The target was a cupin domain from Actinomycetes, a member of a family built on a small β-barrel. Its site combined a partly hydrophobic face of β-strands with neighbouring loops rich in polar and charged residues.

Target sequence: MRHFVSESAESYVVGEVDVARWEQFGLGDVMPFNAMWYTVPPGVSSPRDCHPELELSVVISGTAAVETGGTITEVAKGSCFLLDSEEAHVIHNRSTDEPVMVFTTYWMPLGSTPDAVVAGEGTR

Starting nanobody: EVQLLESGGGLVQPGGSLRLSCAASGRYVSSYYMGWFRQAPGKGREFVATISWNGESTYYGDSVKGRFTISRDNSKNTAYLQMNSLRAEDTAVYYCAALRGPFSNVDNPKAFEYWGQGTQVTVSS

Co-folded model of the target and the binder:
């Protein structure tokens, strides 16, 4: 068993958002997807982001206001959201005093590589 | 795994121009942001420019805005840095770097996964 702690992980800032990528843990030989923690400070919005990878996220603390396609959806602690490939988005923290922390997994669309995320039988 | 190969470095006079190339090879190379960083003797790596995976967004360090232009050709998996109005302070080893994924931190070298070997640019005063 390996144990990972977000508070001690190396992080960097993207437009005021603290981002700690799991690449620092050297798990590429056992994890067929990527992961990160990120923290949006109170009153901050992330930069607009758009990338080929899909993202599945869970809100660890606070409430994320997720903007996509002109719609904002509030995602509370313990709830999840999925962003599709090339779905442009902004993560807002509308709280004045509580940070939003999110755990995210991300991967390339299945059609982009035969061995991307789940190899084998093809369907769930 | 991604491999990056820089070319086009050399000696140039102040006010001159130079074009660097970075050829990328490997898995998913068309999904990577491509960036240029530079390191002068006795200094840390300085952000120069980054271009998004689809070429739609470009980012520049303050010291090079208006003088340098980054571009890419995804049919060749190559990024280019056009450097104009060169100055002595542009003298450095220039590194190509690659990054993919959400929250691509386009100006922080710690966010970049893959690096080239570097190419020397010397601007003689």
């Amino acid at each position: 068993m390996r144990h990972f702690v977000s508070e001690s992980a190396e992080s960097y800032v993207v437009g005021e958002v603290d981002v700690a990528r799991w690449e620092q843990f050297g798990l590429g030989d056992v994890m067929p997807f990527n992961a990160m923690w990120y923290t949006v400070p109170p009153g901050v919005s992330s930069p607009r982001d758009c990338h080929p990878e899909l993202e599945l996220s869970v809100v660890i603390s606070g409430t994320a206001a997720v903007e996509t396609g002109g719609t904002i959806t509030e995602v509370a602690k313990g709830s999840c959201f999925l962003l599709d490939s090339e779905e442009a988005h902004v993560i807002h923290n509308r709280s004045t005093d509580e940070p939003v922390m999110v755990f995210t997994t991300y991967w390339m669309p299945l059609g982009s590589t035969p061995d991307a995320v789940v190899a084998g039988e093809g369907t769930r | 795994e991604v491999q990056l190969l820089e070319s086009g470095g050399g000696l140039v006079q102040p006010g001159g121009s130079l074009r660097l190339s970075c050829a990328a090879s490997g898995r998913y190379v068309s999904s990577y942001y491509m960036g240029w960083f530079r390191q002068a003797p006795g200094k840390g790596r300085e952000f120069v420019a980054t271009i998004s995976w689809n070429g739609e967004s470009t980012y520049y360090g303050d010291s090079v805005k208006g003088r340098f232009t980054i571009s890419r050709d995804n049919s060749k998996n190559t990024a280019y840095l056009q450097m104009n109005s060169l100055r002595a302070e542009d003298t450095a080893v220039y590194y190509c770097a690659a990054l993919r994924g959400p929250f691509s931190n386009v100006d922080n070298p710690k966010a970049f996964e893959y690096w080239g070997q570097g190419t020397q640019v010397t601007v003689s005063s």

Numbering runs sequentially along each chain, not by an antibody scheme. All structures and outcomes were computed, and none was measured in a laboratory.

At the start, the binder's CDR3 laid Pro102 and Phe103 against the target's strands, while its Arg100 formed a salt bridge with target Glu53. CDR1 and CDR2 added peripheral packing. Each round edited the template, the best design up to that point, and was compared with it.

## Round 1

W53I + P102D + A111V was predicted to destabilize the complex severely. In the template, Pro102 nestled among target Met36, His51, Glu55 and Tyr106, Trp53 lay on target Pro52 and Glu86, and Ala111 on target Tyr12. The variant had no reliable pose. Burying an aspartate beside a glutamate was a plausible cost, though not an isolated one.

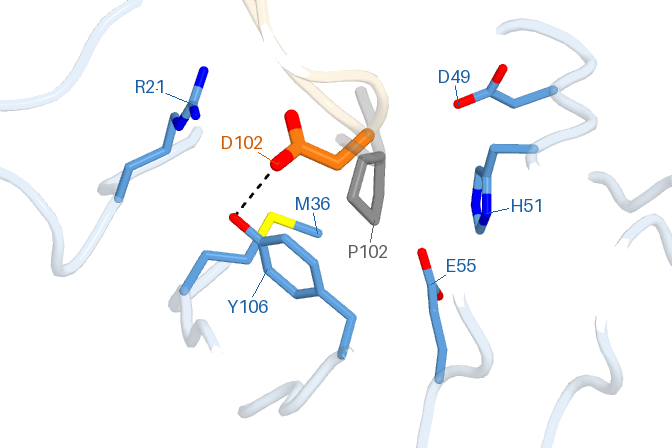
P102D near target Met36, His51, Glu55 and Tyr106, with the old side chain gray, the new one orange and target residues blue. Dashes in these pictures mark polar contacts in a single prediction; the text counts only contacts that most of the models share.

## Round 2

With S31N + P102L + A111Y, predicted affinity was lower. No trustworthy pose emerged, so the template was kept. Leucine preserved the hydrophobicity of binder position 102 but lacked proline's compact, backbone-restraining ring. The larger side chains replacing Ser31, beside target Met108, and Ala111, beside target Tyr12, could also have contributed.

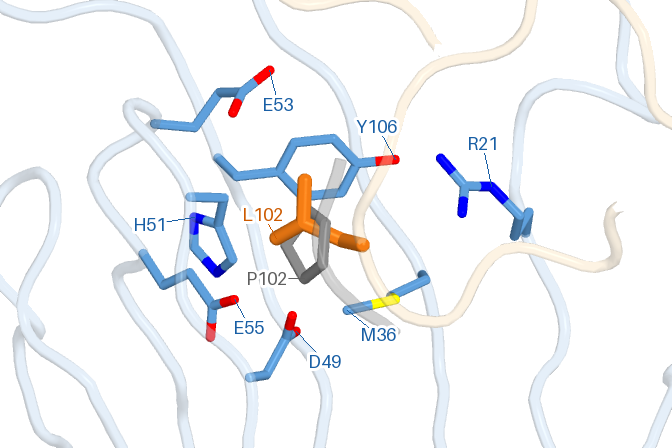
P102L among target Arg21, Met36, His51, Glu55 and Tyr106.

## Round 3

The modelled interface deteriorated sharply under L99W + G101Q + F103R, and the variant could not be placed with confidence. Binder Leu99 had only grazed the target, but Gly101 had hydrogen-bonded through its backbone to target Glu53. Phe103 had rested against target Val14, Val17, Val19, Met36 and Tyr38, greasy surroundings that probably suited a charged arginine poorly.

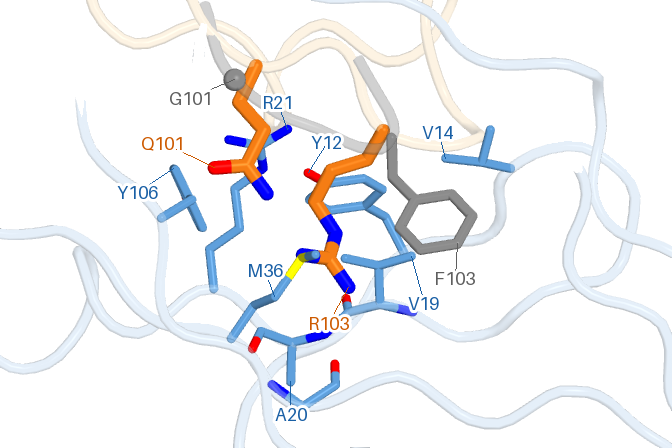
F103R and G101Q laid onto the template's pose, near target Val14, Val19, Arg21 and Met36.

## Round 4

Y32K + R100A + G101P left predicted affinity essentially unchanged and was not adopted. Ala100 kept a backbone hydrogen bond to target Arg21 but lost the arginine's links to target Asn34 and Glu53. Pro101, lacking an amide hydrogen, traded the bond to Glu53 for packing on target His51, which may have compensated. Binder position 32 made no lasting contact either way.

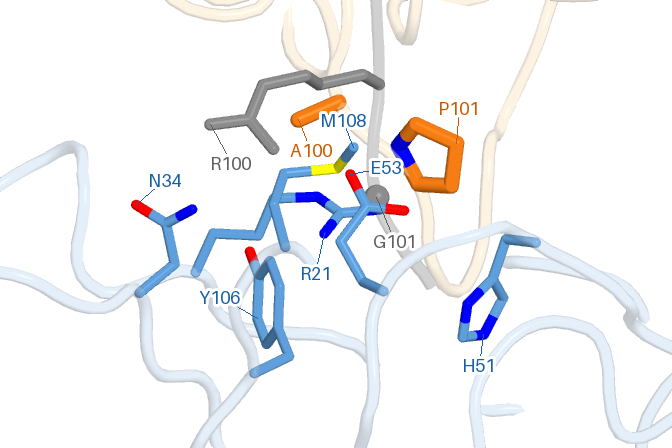
R100A and G101P beside target Arg21, Asn34, His51 and Glu53.

## Round 5

Y33G + V106P + E113Q was predicted to stabilize the complex greatly and became the template. Binder Glu113 had sat near target Glu23, like charge against like, whereas neutral Gln113 merely brushed target Arg21 and Glu23. Relief of that repulsion was a likely contributor. Gly33 and Pro106 made no persistent target contact, but could have helped by reshaping the binder's loops.

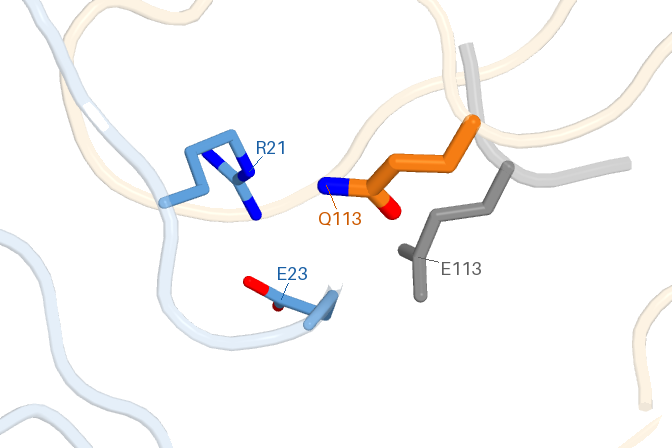
E113Q near target Arg21 and Glu23.

## Round 6

Predicted affinity was much lower with S30D + S31T + K110L. Binder Ser30 had hydrogen-bonded to target Asp115, and an aspartate, perhaps repelled, lost the contact. Thr31 packed on target Pro52 instead of Met108, and Leu110 gave up the lysine's packing on target Tyr12. New contacts elsewhere evidently did not make up the difference.

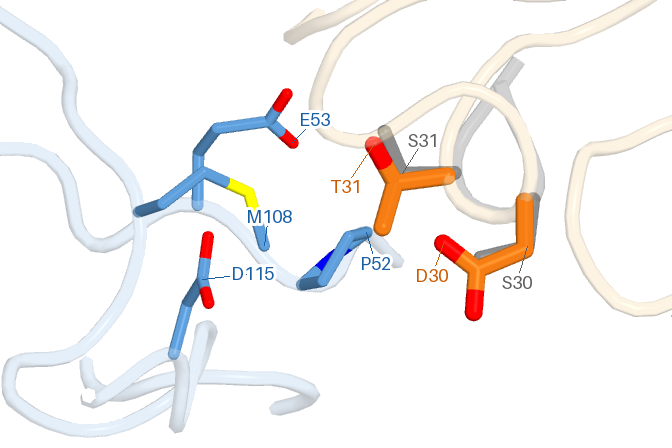
S31T and S30D with target Pro52, Met108 and Asp115.

## Round 7

R27M made no appreciable difference to the modelled interface, and the template stood. Binder Arg27 had only skimmed target Pro114 and Asp115, and methionine made no steady contact. Elsewhere, gains and losses seemed to cancel: binder Arg100, for example, gained a salt bridge to Asp115 but lost its backbone bond to target Arg21.

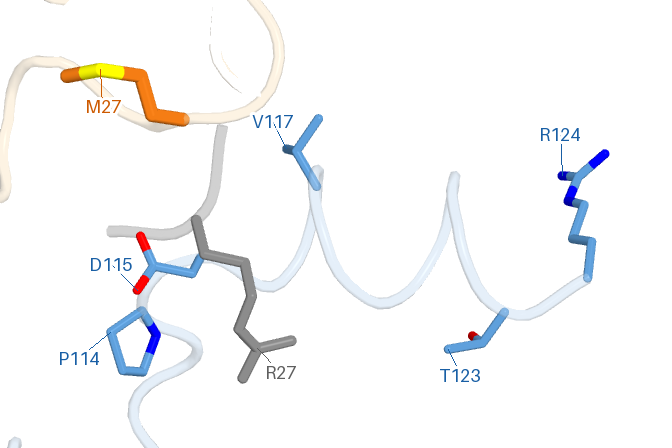
R27M near target Pro114 and Asp115.

## Round 8

The modelled interface improved with N105L, which was carried forward. Neither side chain held a steady target contact in this template, so the effect appeared indirect. Binder Pro106 now packed on target Val14, and Ser104 hydrogen-bonded to the backbone of target Cys50, while Trp53 exchanged its own bond there for packing. Leucine may have altered how CDR3 settled.

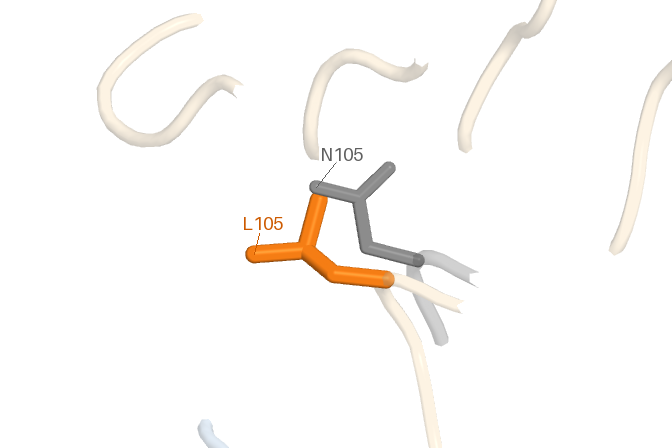
N105L, with no target residue close enough to be drawn.

## Round 9

E56D + L99Q + A111H gave higher predicted affinity and became the template. Binder positions 56 and 99 stayed clear of the target, while His111 extended the alanine's contact with target Tyr12 to include Arg21. The pose shifted too: binder Tyr28 left target Thr113 and Pro114, in the C-terminal tail, for Pro52, Glu86 and Pro109. The histidine ring may have favored this seating, but it was not tested alone.

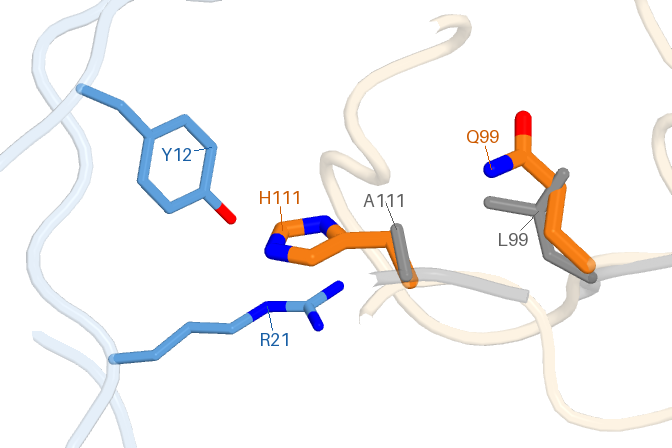
A111H and L99Q near target Tyr12 and Arg21, with the old binder laid onto the new pose.

## Round 10

S104D was predicted to destabilize the complex. Binder Ser104 had hydrogen-bonded to target Arg21, and aspartate turned this into a salt bridge. Stripping water from a carboxylate is expensive, and here the cost may have exceeded the reward of pairing charges. Serine stayed.

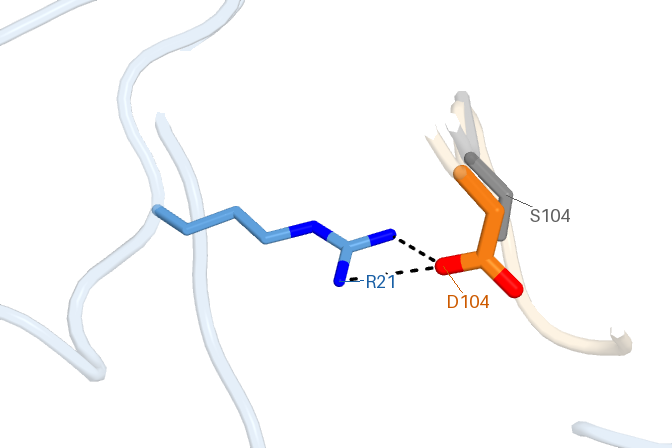
S104D beside target Arg21.

## Round 11

Predicted affinity held about level with S31V, which was not retained. Binder Ser31 had packed against target Cys50, His51 and Glu86, and valine kept Cys50 and His51 while losing Glu86. The hydroxyl therefore seemed dispensable, and extra hydrophobicity brought no evident benefit.

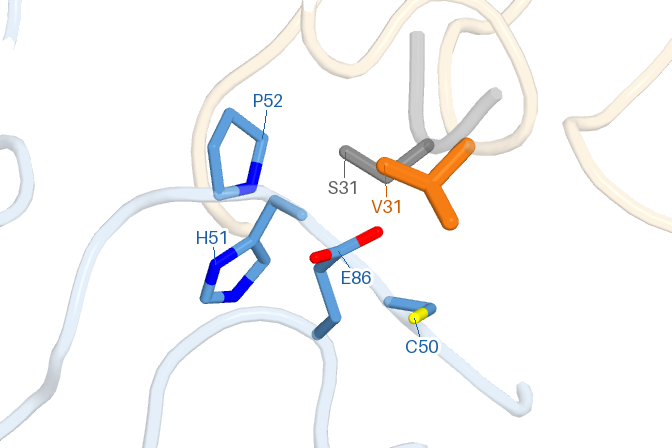
S31V with target Cys50, His51, Pro52 and Glu86.

## Round 12

G101P + L105N + H111A caused a large drop in predicted affinity. Binder Pro101 again swapped the bond to target Glu53 for packing on His51. Leu105, which by now packed on target Tyr12 and Val14, gave way to an asparagine bonded to the backbone of target Val13. Ala111 lost target Arg21, and binder Tyr28 slid back to the tail. Since Pro101 had been tolerated in round 4, albeit with other edits, the two reversions were the likelier causes.

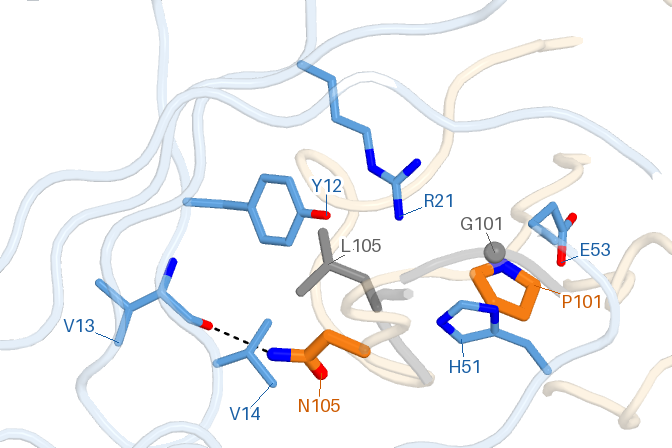
G101P and L105N with target Tyr12, Val13, Val14, His51 and Glu53.

## Round 13

Under R27F the modelled interface deteriorated. Binder Arg27 had just reached target Gly111, and phenylalanine made only glancing contact with target Pro114. The pose moved, however, taking binder Tyr28 from target Pro52, Glu86 and Pro109 to the tail. Methionine had been neutral before Tyr28 occupied that seat, so its loss may have been the real penalty.

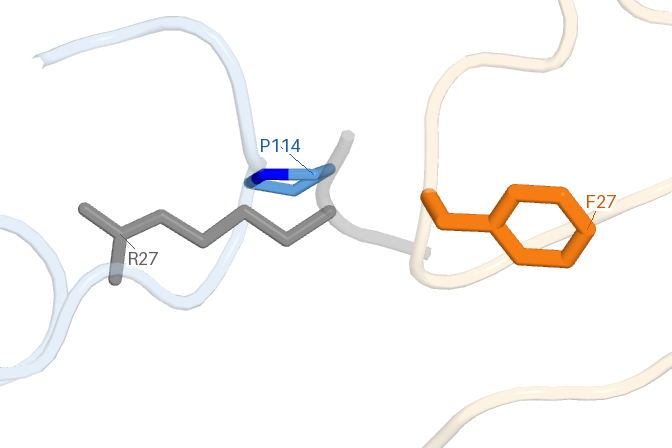
R27F near target Pro114, with the old binder laid onto the new pose.

## Round 14

R27V + N54L + F103S was predicted to destabilize the complex strongly, and no dependable pose was found. Binder Arg27 and Asn54 had been marginal contacts, whereas Phe103 had filled the hollow lined by target Val14, Val17, Val19, Met36 and Tyr38. Serine would leave that space largely empty, making it the leading suspect.

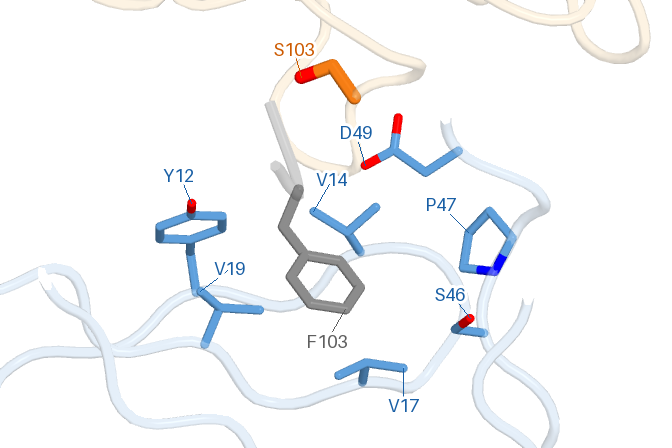
F103S laid onto the template's pose, near target Val14, Val17, Val19 and Ser46.

## Round 15

For W53E + R100H + F103E, predicted affinity was far lower. Binder Glu53 formed a salt bridge with target Arg48 but surrendered most of the tryptophan's packing along that loop. His100 reduced the salt bridge with target Glu53 to a hydrogen bond. Binder Glu103 kept its backbone bonds, yet lost much of the ring's packing and brought negative charge near target Asp49. Polar contacts apparently could not replace the aromatic surfaces.

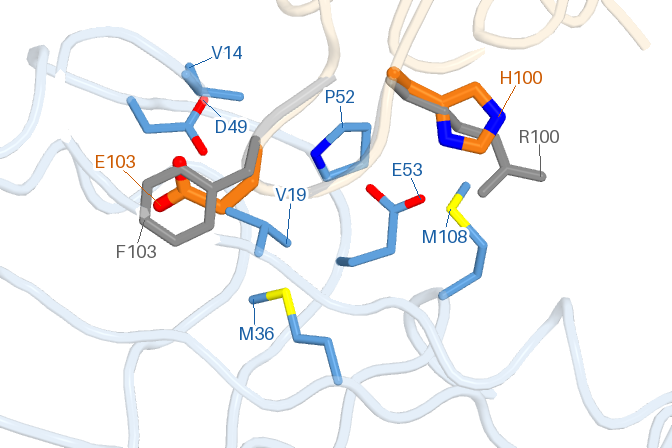
F103E and R100H with target Val19, Met36, Asp49, Pro52 and Glu53.

## Round 16

The modelled interface deteriorated markedly with S31T + H111N + Q113Y. Binder Thr31 lay on target Met108 instead of Cys50, His51 and Glu86. Asn111 kept target Tyr12 but lost Arg21, which binder Tyr113 now packed against and hydrogen-bonded. As in round 12, replacement of His111 coincided with binder Tyr28 returning to the tail, though the other edits may have shared responsibility.

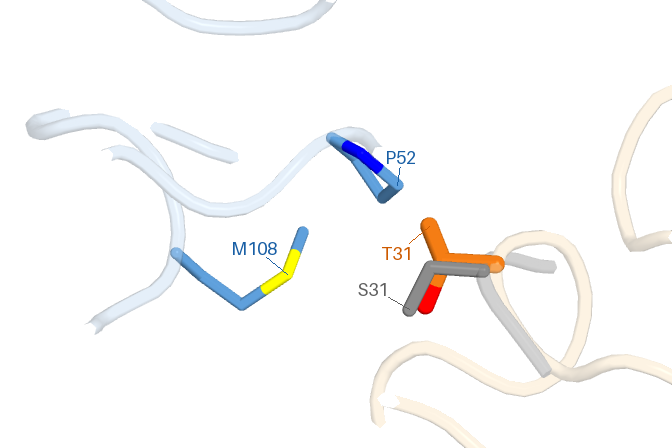
S31T near target Pro52 and Met108, with the old binder laid onto the new pose.

## Round 17

N54Q lowered predicted affinity. Both amides made only slight contact with target Arg48, but neighbouring binder Trp53 lost its hydrogen bond to that residue's backbone. The longer side chain may have disturbed the positioning of CDR2, and asparagine was kept.

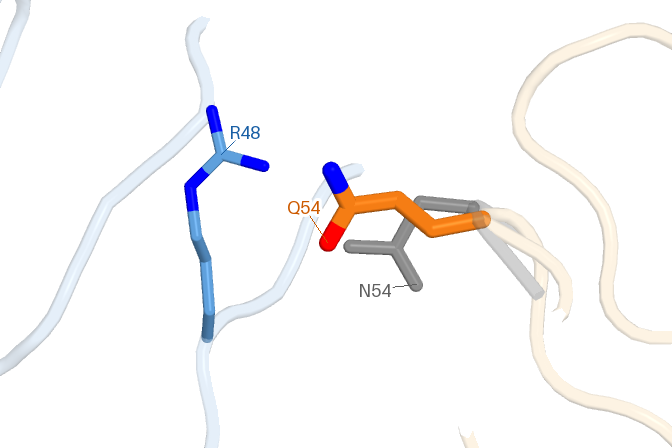
N54Q beside target Arg48.

## The resulting design

The best design overall was the round 9 template, carrying Y33G + E56D + L99Q + N105L + V106P + A111H + E113Q. Its interface was modelled with confidence, and its predicted affinity was far higher than at the start.

Final nanobody: EVQLLESGGGLVQPGGSLRLSCAASGRYVSSYGMGWFRQAPGKGREFVATISWNGDSTYYGDSVKGRFTISRDNSKNTAYLQMNSLRAEDTAVYYCAAQRGPFSLPDNPKHFQYWGQGTQVTVSS

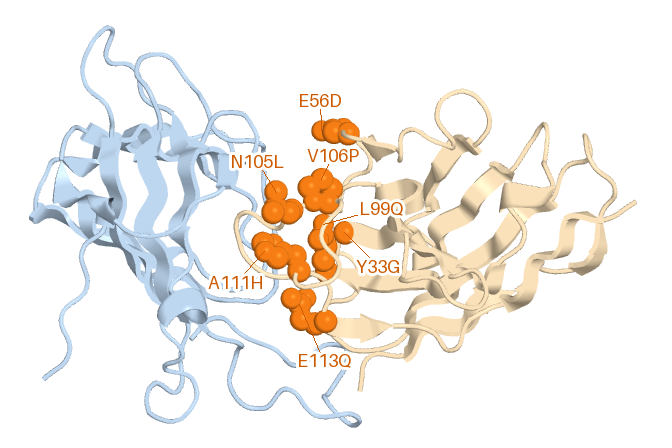
The whole final complex, with the target pale blue, the binder pale orange and side chains that differ from the start as orange spheres.

## What the target wanted

The predictions favored a CDR3 centred on a compact proline at binder position 102, against target Met36, His51 and Tyr106, and an aromatic ring at 103 in the valine-lined hollow. Every variant replacing either fared worse, although each carried other edits. Around this core they favored a small, neutral hydrogen-bonding residue at 104, leucine at 105 and histidine at 111, the latter two packing on target Tyr12. Binder Arg100 and Gly101 engaged target Glu53, but proved replaceable together in the starting design.

On the target's loops, the preferred pose placed binder Tyr28 against Pro52, Glu86 and Pro109, and binder Trp53 along Arg48 to Cys50. Serine and valine served about equally at binder position 31.

The predictions argued against charged or small polar side chains in the core, and against acids at binder position 104 and probably at 113, near target Glu23. They also disfavored peripheral changes, such as phenylalanine at 27 or glutamine at 54, that cost a neighbouring aromatic residue its contacts.